A lysine in a loop is the landmark of this site on the target, a transcriptional regulatory protein. Around it lie an acidic patch, some small nonpolar and hydroxyl side chains, and a helix bearing positive charges. The structures described here and the effect of every mutation are inferred by computation, not measured.

Target sequence: MSMDYINYKILEKLAENSRTPFSEIAEELKIATSTVHKRVQGLQESNIIEKFTLIVNPSPSSLNQITAYIGIEVEQEQDKLKKVIDKLKSVDEVLEIYETLEPYDIFIKVRAGGIYELKRNVIALLSQMEGVINVSSILTTVRHKEKTANINEPQV

Starting binder, a minibinder of 63 residues: PTALVRRGMSLFLQMADLDTKSPRFKRLHAQNNAVADRMTDAEEEEVFAFVIRYHLEAEAANQ

Predicted structure:
């Protein structure tokens, strides 16, 4: 599916709040509600919309979780990197996994119920994985912004 | 273009400058939904192409 003006506008609205009624989007764009339904279906079928999910509040007054970012250095053998990544995909505390150029080989976002849980369930696990050379962590304190998509119509 | 396509294009143009909260917009949008429900996929694509062209021309005029 090629991206057009209307598809960008639909994505913008859903990125702000995916619970926005399609009838409301249709009114704002001045198109038929059936058109919005068909366009969203097309965006899902083409995997431009990969999935609908939610952003949760991890603060102490809600889920009371901490967020950390972890850089992982892995042995340069081809099989080692893939094995570490495949294992990380199964770890519930791991929210995002990236392959990186430098200074790490893998960079991950993790969330856990406390600093000791993070150390035991994630950092210790990583340090014991075959092929893991080094694990470096950055603990965060305050989340000021979280946005899952940047939807910009290309300029001509 | 078919009569339905012409009606859809006309409804879009009538709504283009209206406040989306106004009673007139709400009535026109309901009519637009009813017309769109009767269209073939090809007819809907033709109206949609018109809407896209309208917005592209508006963007060009602002540059």
């Amino acid at each position: 599916m090629s991206m057009d003006y209307i598809n960008y506008k639909i994505l913008e609205k859903l990125a702000e709040n995916s619970r926005t009624p399609f009838s409301e989007i249709a009114e704002e764009l001045k198109i038929a509600t059936s058109t919005v339904h068909k366009r969203v279906q097309g965006l899902q079928e083409s995997n431009i919309i990969e999935k609908f999910t939610l952003i949760v509040n991890p603060s102490p007054s809600s889920l009371n979780q901490i967020t950390a970012y972890i850089g992982i250095e892995v042995e340069q053998e081809q099989d080692k990197l893939k094995k570490v990544i495949d294992k990380l995909k199964s770890v519930d505390e791991v929210l995002e996994i990236y392959e990186t150029l430098e200074p790490y080989d893998i960079f991950i976002k993790v969330r856990a119920g406390g600093i000791y849980e993070l150390k035991r369930n994630v950092i210790a696990l990583l340090s014991q994985m075959e092929g893991v050379i080094n694990v470096s962590s950055i603990l965060t304190t305050v989340r000021h912004k979280e946005k899952t998509a940047n939807i910009n119509e290309p300029q001509v | 273009p078919t009569a339905l396509v012409r009606r859809g294009m006309s409804l879009f143009l009538q709504m283009a400058d209206l406040d989306t909260k106004s009673p007139r917009f709400k009535r026109l949008h309901a009519q637009n939904n009813a017309v769109a429900d009767r269209m073939t996929d090809a007819e809907e694509e033709e109206v949609f192409a018109f809407v896209i062209r309208y917005h592209l021309e508006a963007e060009a005029a602002n540059q």

The landmark is the target's Lys30. The binder's Phe12 and Phe25 rest against it, and the backbone of Met15, Ala16 and Leu18 hydrogen-bonds to it. The binder's second helix runs past the target's Glu27 and Thr33, while its third brings acidic side chains to the target's Lys38 and Arg39 and reaches Asp4, Tyr5 and Ile6. Each round mutates the parent sequence, meaning the best binder so far.

The first round changes histidine 29 to glutamine and isoleucine 52 to leucine. The predicted hold on the target is looser. His29 lay against the target's Ala26 and Glu27 and bonded to its Ile31 backbone, while Ile52 touched the target's Asp4 and Ile6. The variant cannot be placed reliably, and neither mutation can be singled out.

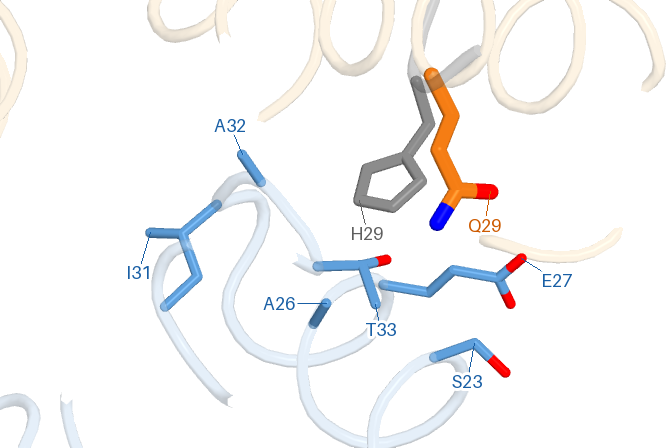
Histidine 29 to glutamine, overlaid on the parent's pose near the target's Ala26, Glu27 and Ile31, with the old side chain gray, the new one orange and target residues blue. The close-ups each come from a single predicted structure, whose polar contacts are dashed; the description keeps to bonds found in a majority of the models.

With isoleucine 52 to valine and glutamine 63 to proline, predicted binding is essentially unaffected. The shorter valine only grazes the target's Tyr5 and Ile6, and position 63 has no lasting contact either way. Close packing at 52 seems dispensable here.

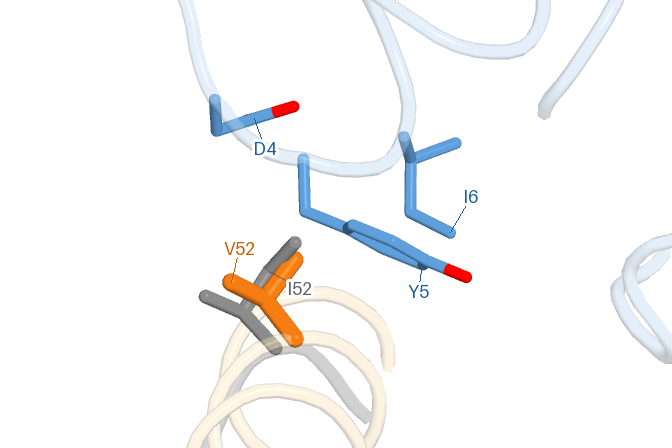
Isoleucine 52 to valine, beside the target's Asp4, Tyr5 and Ile6.

If methionine 15 to phenylalanine and histidine 55 to phenylalanine are made together, the binder is expected to bind worse. Met15 offered its backbone to the target's Lys30, and His55 leaned on the target's Tyr5. No dependable model of the complex emerges, so the cause stays open.

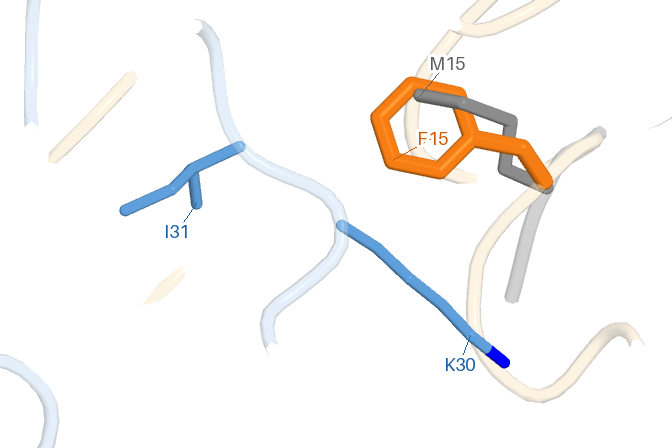
Methionine 15 to phenylalanine, overlaid on the parent's pose near the target's Lys30 and Ile31.

When histidine 55 to tyrosine is introduced, the modelled complex is about as tight as before. The new ring keeps the target's Tyr5, adds Ile6 and hydrogen-bonds to the Leu29 backbone. Elsewhere, the binder's Met15 and Leu18 release Lys30 and its Asn33 loses a bond to the target's Thr33, so gains and losses may cancel.

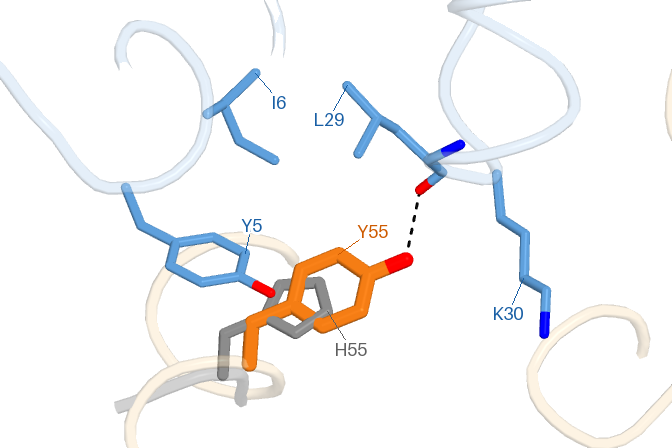
Histidine 55 to tyrosine, with the target's Tyr5, Ile6 and Leu29.

For the methionine 15 to isoleucine variant, predicted engagement of the target persists about unchanged. Nonpolar contact with the target's Lys30 replaces the backbone bond. The binder's Glu44 gains bonds to the target's Thr35, while its His29 loses the bond to the target's Ile31, among other shifts.

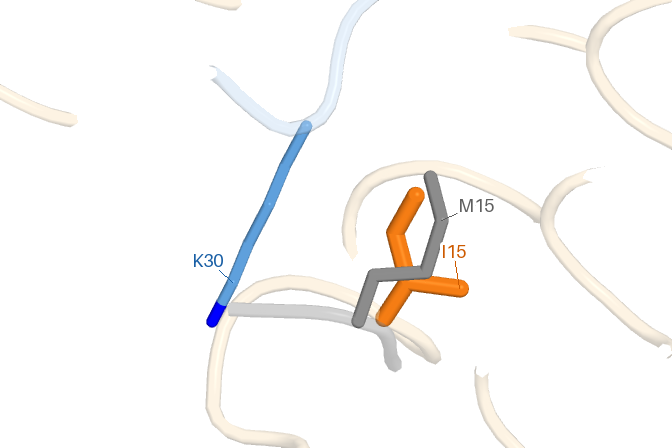
Methionine 15 to isoleucine, next to the target's Lys30.

The binder is next altered by asparagine 32 to aspartate and phenylalanine 48 to methionine. Its predicted grip is greatly tightened. Asn32, in the second helix, only brushed the target, whereas Asp32 hydrogen-bonds to the backbone of the target's Ala32. A carboxylate is a good acceptor for a backbone NH. In the third helix, flexible Met48 gives up the target's Asp4 and Ile6, keeps Thr35 and Arg39, and finds Ile31, perhaps fitting more easily than a rigid ring. Either mutation could be responsible, and both enter the parent sequence.

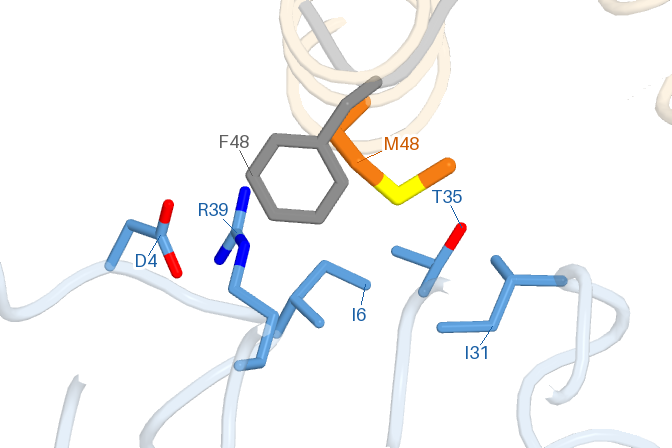
Phenylalanine 48 to methionine, among the target's Ile6, Ile31, Thr35 and Arg39.

The next change is alanine 16 to tyrosine, and the computed hold is looser. Position 16, in the first helix, keeps its backbone bond to the target's Lys30, but neighboring Met15 and Leu18 lose theirs, and the binder's Val51 leaves the target's Ile31. The bulky ring may shift the binder, and new contacts with the target's Tyr5 do not compensate.

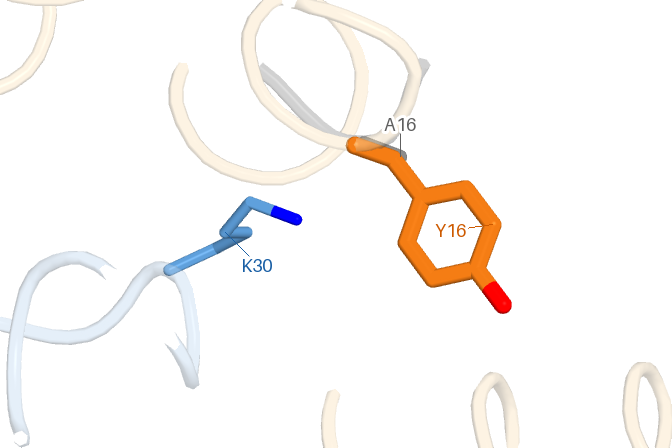
Alanine 16 to tyrosine, beside the target's Lys30.

As for histidine 29 to phenylalanine, predicted binding suffers. The ring still covers the target's Ala26 and Glu27 but has no nitrogen to bond to the Ile31 backbone. That bond also lapsed without penalty alongside Ile15, so the cost may lie in setting a wholly nonpolar ring against polar groups.

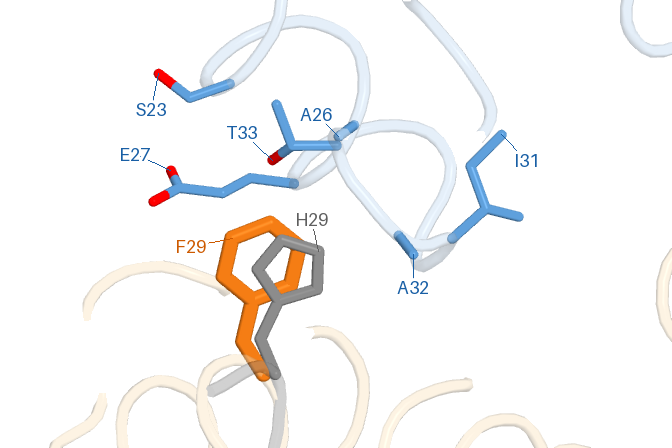
Histidine 29 to phenylalanine, with the target's Ala26, Glu27 and Ile31.

If glutamate 44 to glutamine is made, the binder should bind about equally well in the model. The salt bridge to the target's Lys38 becomes a hydrogen bond and the packing remains, suggesting that a neutral side chain of equal reach can serve.

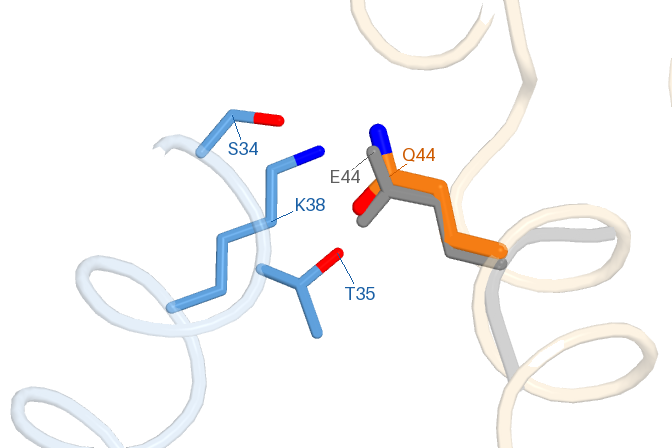
Glutamate 44 to glutamine, near the target's Ser34, Thr35 and Lys38.

When methionine 48 to asparagine is introduced, the predicted complex is tighter. Methionine lay against the target's Ile31, Thr35 and Arg39. Asparagine touches Ile6 and Thr35 and hydrogen-bonds to the latter, so a small amide probably suits this partly polar spot by satisfying the threonine. The binder's Glu44 also gains a bond to the Thr35 backbone, and its Asn33 regains one to the target's Thr33. Asn48 joins Asp32 in the parent sequence.

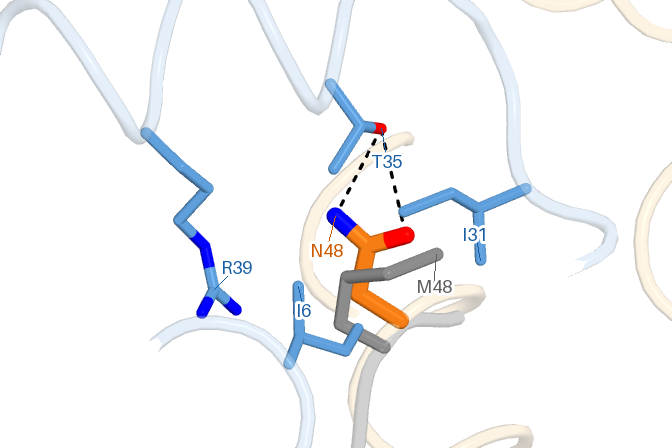
Methionine 48 to asparagine, among the target's Ile6, Ile31, Thr35 and Arg39.

In the alanine 36 to tyrosine variant, computed engagement wanes. Alanine, in the second helix, only skimmed the target's Ala32 and Ser34. Tyrosine presses on Ala32, but the binder's Asp32 loses its bond there, and Met15 and Leu18 lose theirs to the target's Lys30. The ring may be wedging the surfaces apart.

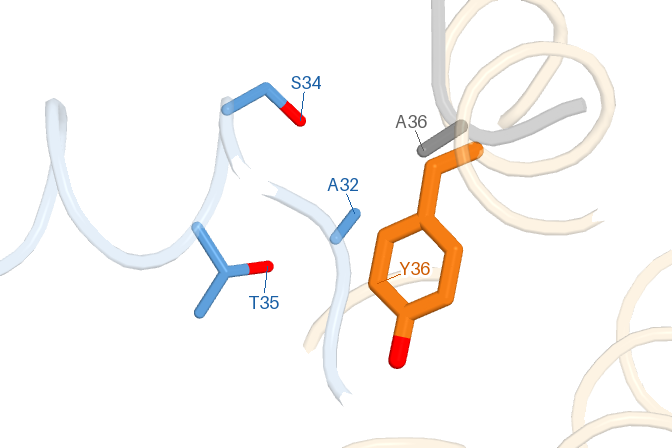
Alanine 36 to tyrosine, facing the target's Ala32, Ser34 and Thr35.

The binder then receives phenylalanine 25 to histidine together with alanine 36 to tyrosine. Its modelled grip is greatly loosened. His25 keeps phenylalanine's contacts with the target's Glu27 and Lys30 and adds hydrogen bonds to both, yet the binder's Met15 and Ala16 let go of Lys30. Since Tyr36 alone costs less, histidine probably adds to the damage, perhaps because the lysine's carbon chain prefers a nonpolar neighbor.

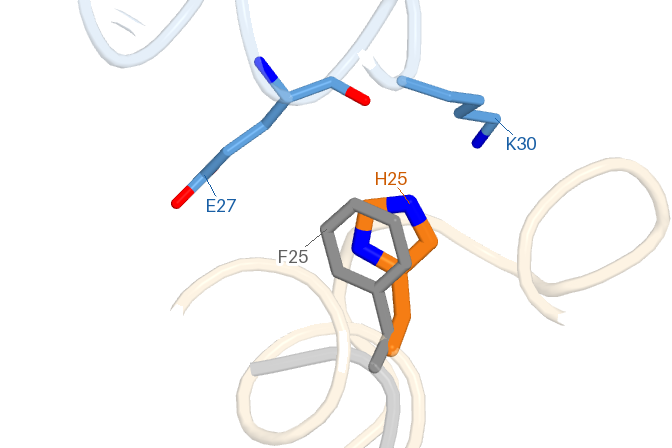
Phenylalanine 25 to histidine, against the target's Glu27 and Lys30.

Changing threonine 20 to proline leaves the predicted hold neither tighter nor looser. This loop position goes from grazing the target's Glu27 and Lys30 to resting on Glu27, a contact that apparently adds little.

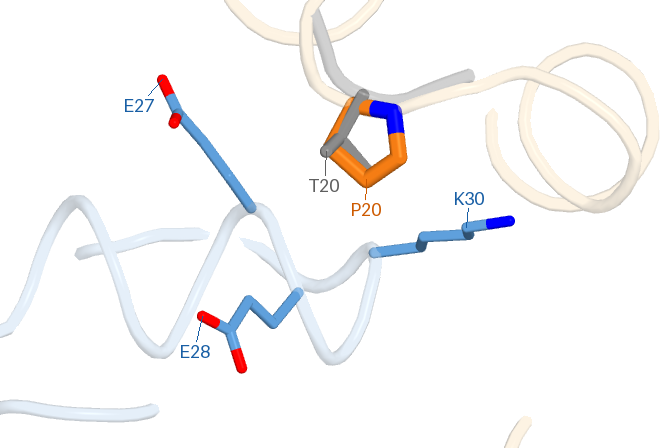
Threonine 20 to proline, near the target's Glu27 and Lys30.

With threonine 20 to proline and histidine 55 to tyrosine combined, computed binding is again much the same. Pro20 meets the target's Glu27, and Tyr55 keeps Tyr5 while bonding to the target's Leu29 backbone. The contacts do not explain why these additions bring no gain.

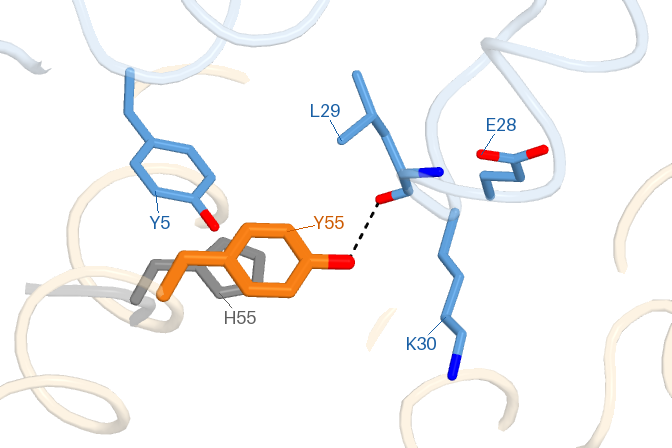
Histidine 55 to tyrosine, with the target's Tyr5, Leu29 and Lys30.

If valine 51 to isoleucine is made, the binder is expected to bind about as well as before. Both branched side chains sit on the target's Ile31, so the extra carbon seems merely tolerated, even though the binder's His55 gains a bond to the target's Tyr5.

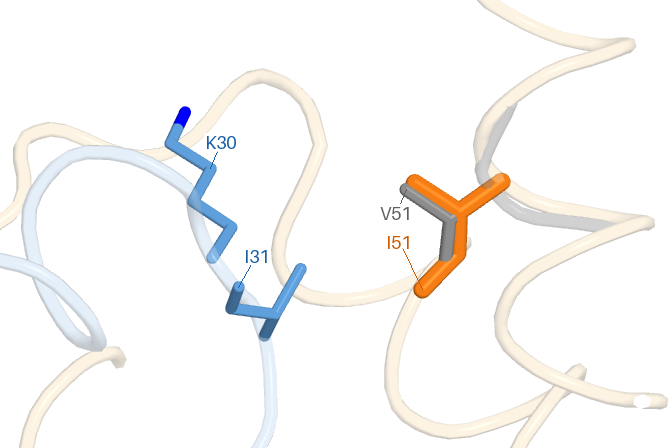
Valine 51 to isoleucine, beside the target's Lys30 and Ile31.

When asparagine 33 to methionine is introduced, the predicted complex is far weaker. The binder's Asn33 bonded to both the backbone and the side chain of the target's Thr33, and methionine is longer and cannot offer the same amide pairing. The variant has no trustworthy placement, but the lone mutation suggests that this asparagine is an anchor.

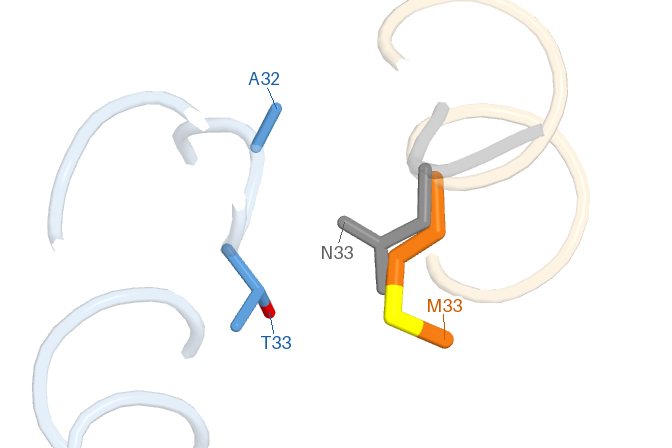
Asparagine 33 to methionine, overlaid on the parent's pose by the target's Ala32 and Thr33.

For the variant carrying alanine 36 to tyrosine and asparagine 48 to methionine, modelled engagement declines. Tyr36 again meets the target's Ala32, Met48 trades the hydrogen bond to Thr35 for contact with Ile31, and the binder's backbone releases the target's Lys30. Each residue has already proved less favorable than the one it replaces.

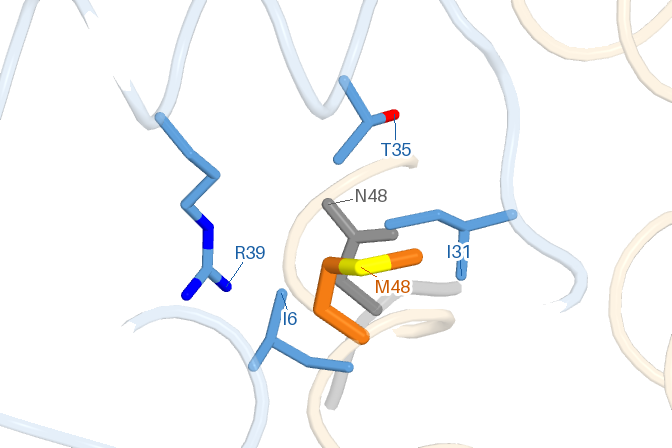
Asparagine 48 to methionine, among the target's Ile6, Ile31 and Thr35.

The binder is altered by glutamate 44 to aspartate and histidine 55 to proline. Its predicted grip is sharply loosened. The shorter Asp44 keeps the salt bridge to the target's Lys38 and a bond to Thr35 but loses Ser34. Pro55 abandons the target's Tyr5 and, lacking a backbone NH, may distort the third helix. The binder's Asn48 also parts from Thr35, and the two mutations' shares cannot be separated.

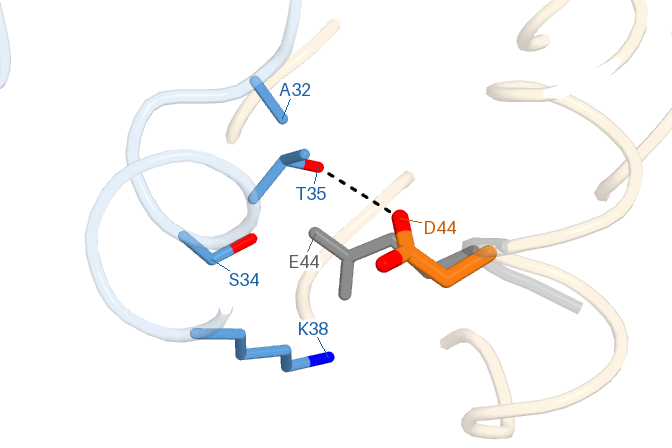
Glutamate 44 to aspartate, near the target's Ser34, Thr35 and Lys38.

Histidine 55 to tyrosine is tried alone on the current parent sequence, and the computed hold stays about level. Tyrosine keeps the target's Tyr5, adds Leu29 and bonds to its backbone. The binder's Leu56 picks up the target's Tyr5 and Val156, while its Asn33 loses the side-chain bond to the target's Thr33, which may offset the gains.

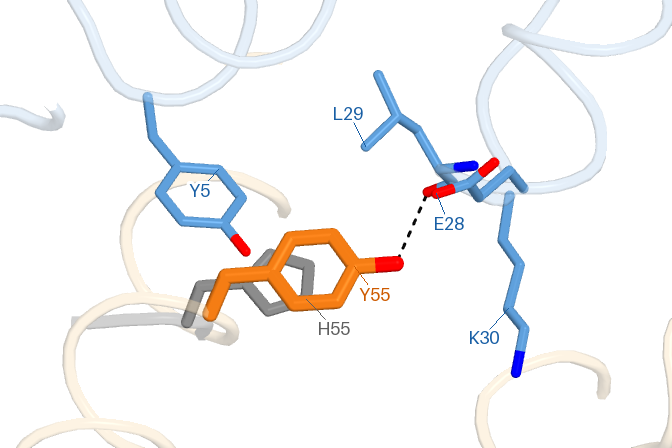
Histidine 55 to tyrosine, with the target's Tyr5, Glu28 and Leu29.

The best design carries asparagine 32 to aspartate and phenylalanine 48 to asparagine, and it is predicted to bind far better than the starting binder.

Final sequence: PTALVRRGMSLFLQMADLDTKSPRFKRLHAQDNAVADRMTDAEEEEVNAFVIRYHLEAEAANQ

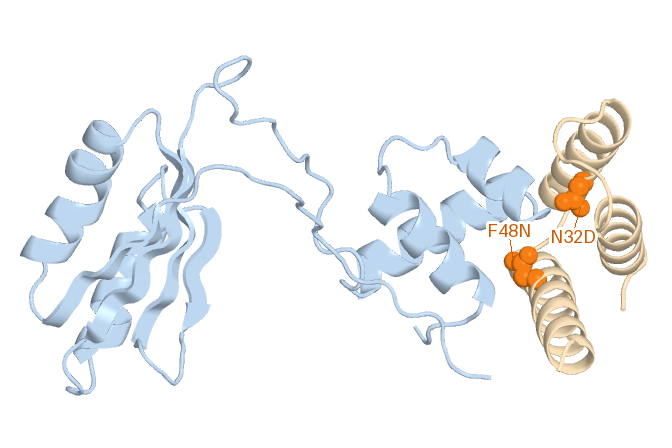
The final complex, with the target pale blue, the binder pale orange and the side chains that differ from the start as orange spheres.

The predictions favor a binder that meets the target's stretch from Ile31 to Thr35 with well-placed polar groups: histidine at binder position 29, asparagine at 33 and 48, and possibly aspartate at 32, which was never tested alone. Around the target's Lys30, they favor keeping phenylalanine at 25 and alanine at 16. Acidic residues at 41, 44 and 45 face the target's Lys38 and Arg39, although glutamine can serve at 44. Position 51 accepts valine or isoleucine, 52 accepts either too, and 55 takes histidine or tyrosine. The predictions argue against tyrosine at 16 or 36, nonpolar replacements at 29 or 33, and shortening position 44 together with placing proline in the third helix. Added contacts at the rim bring little predicted benefit, especially when they come at the expense of existing hydrogen bonds.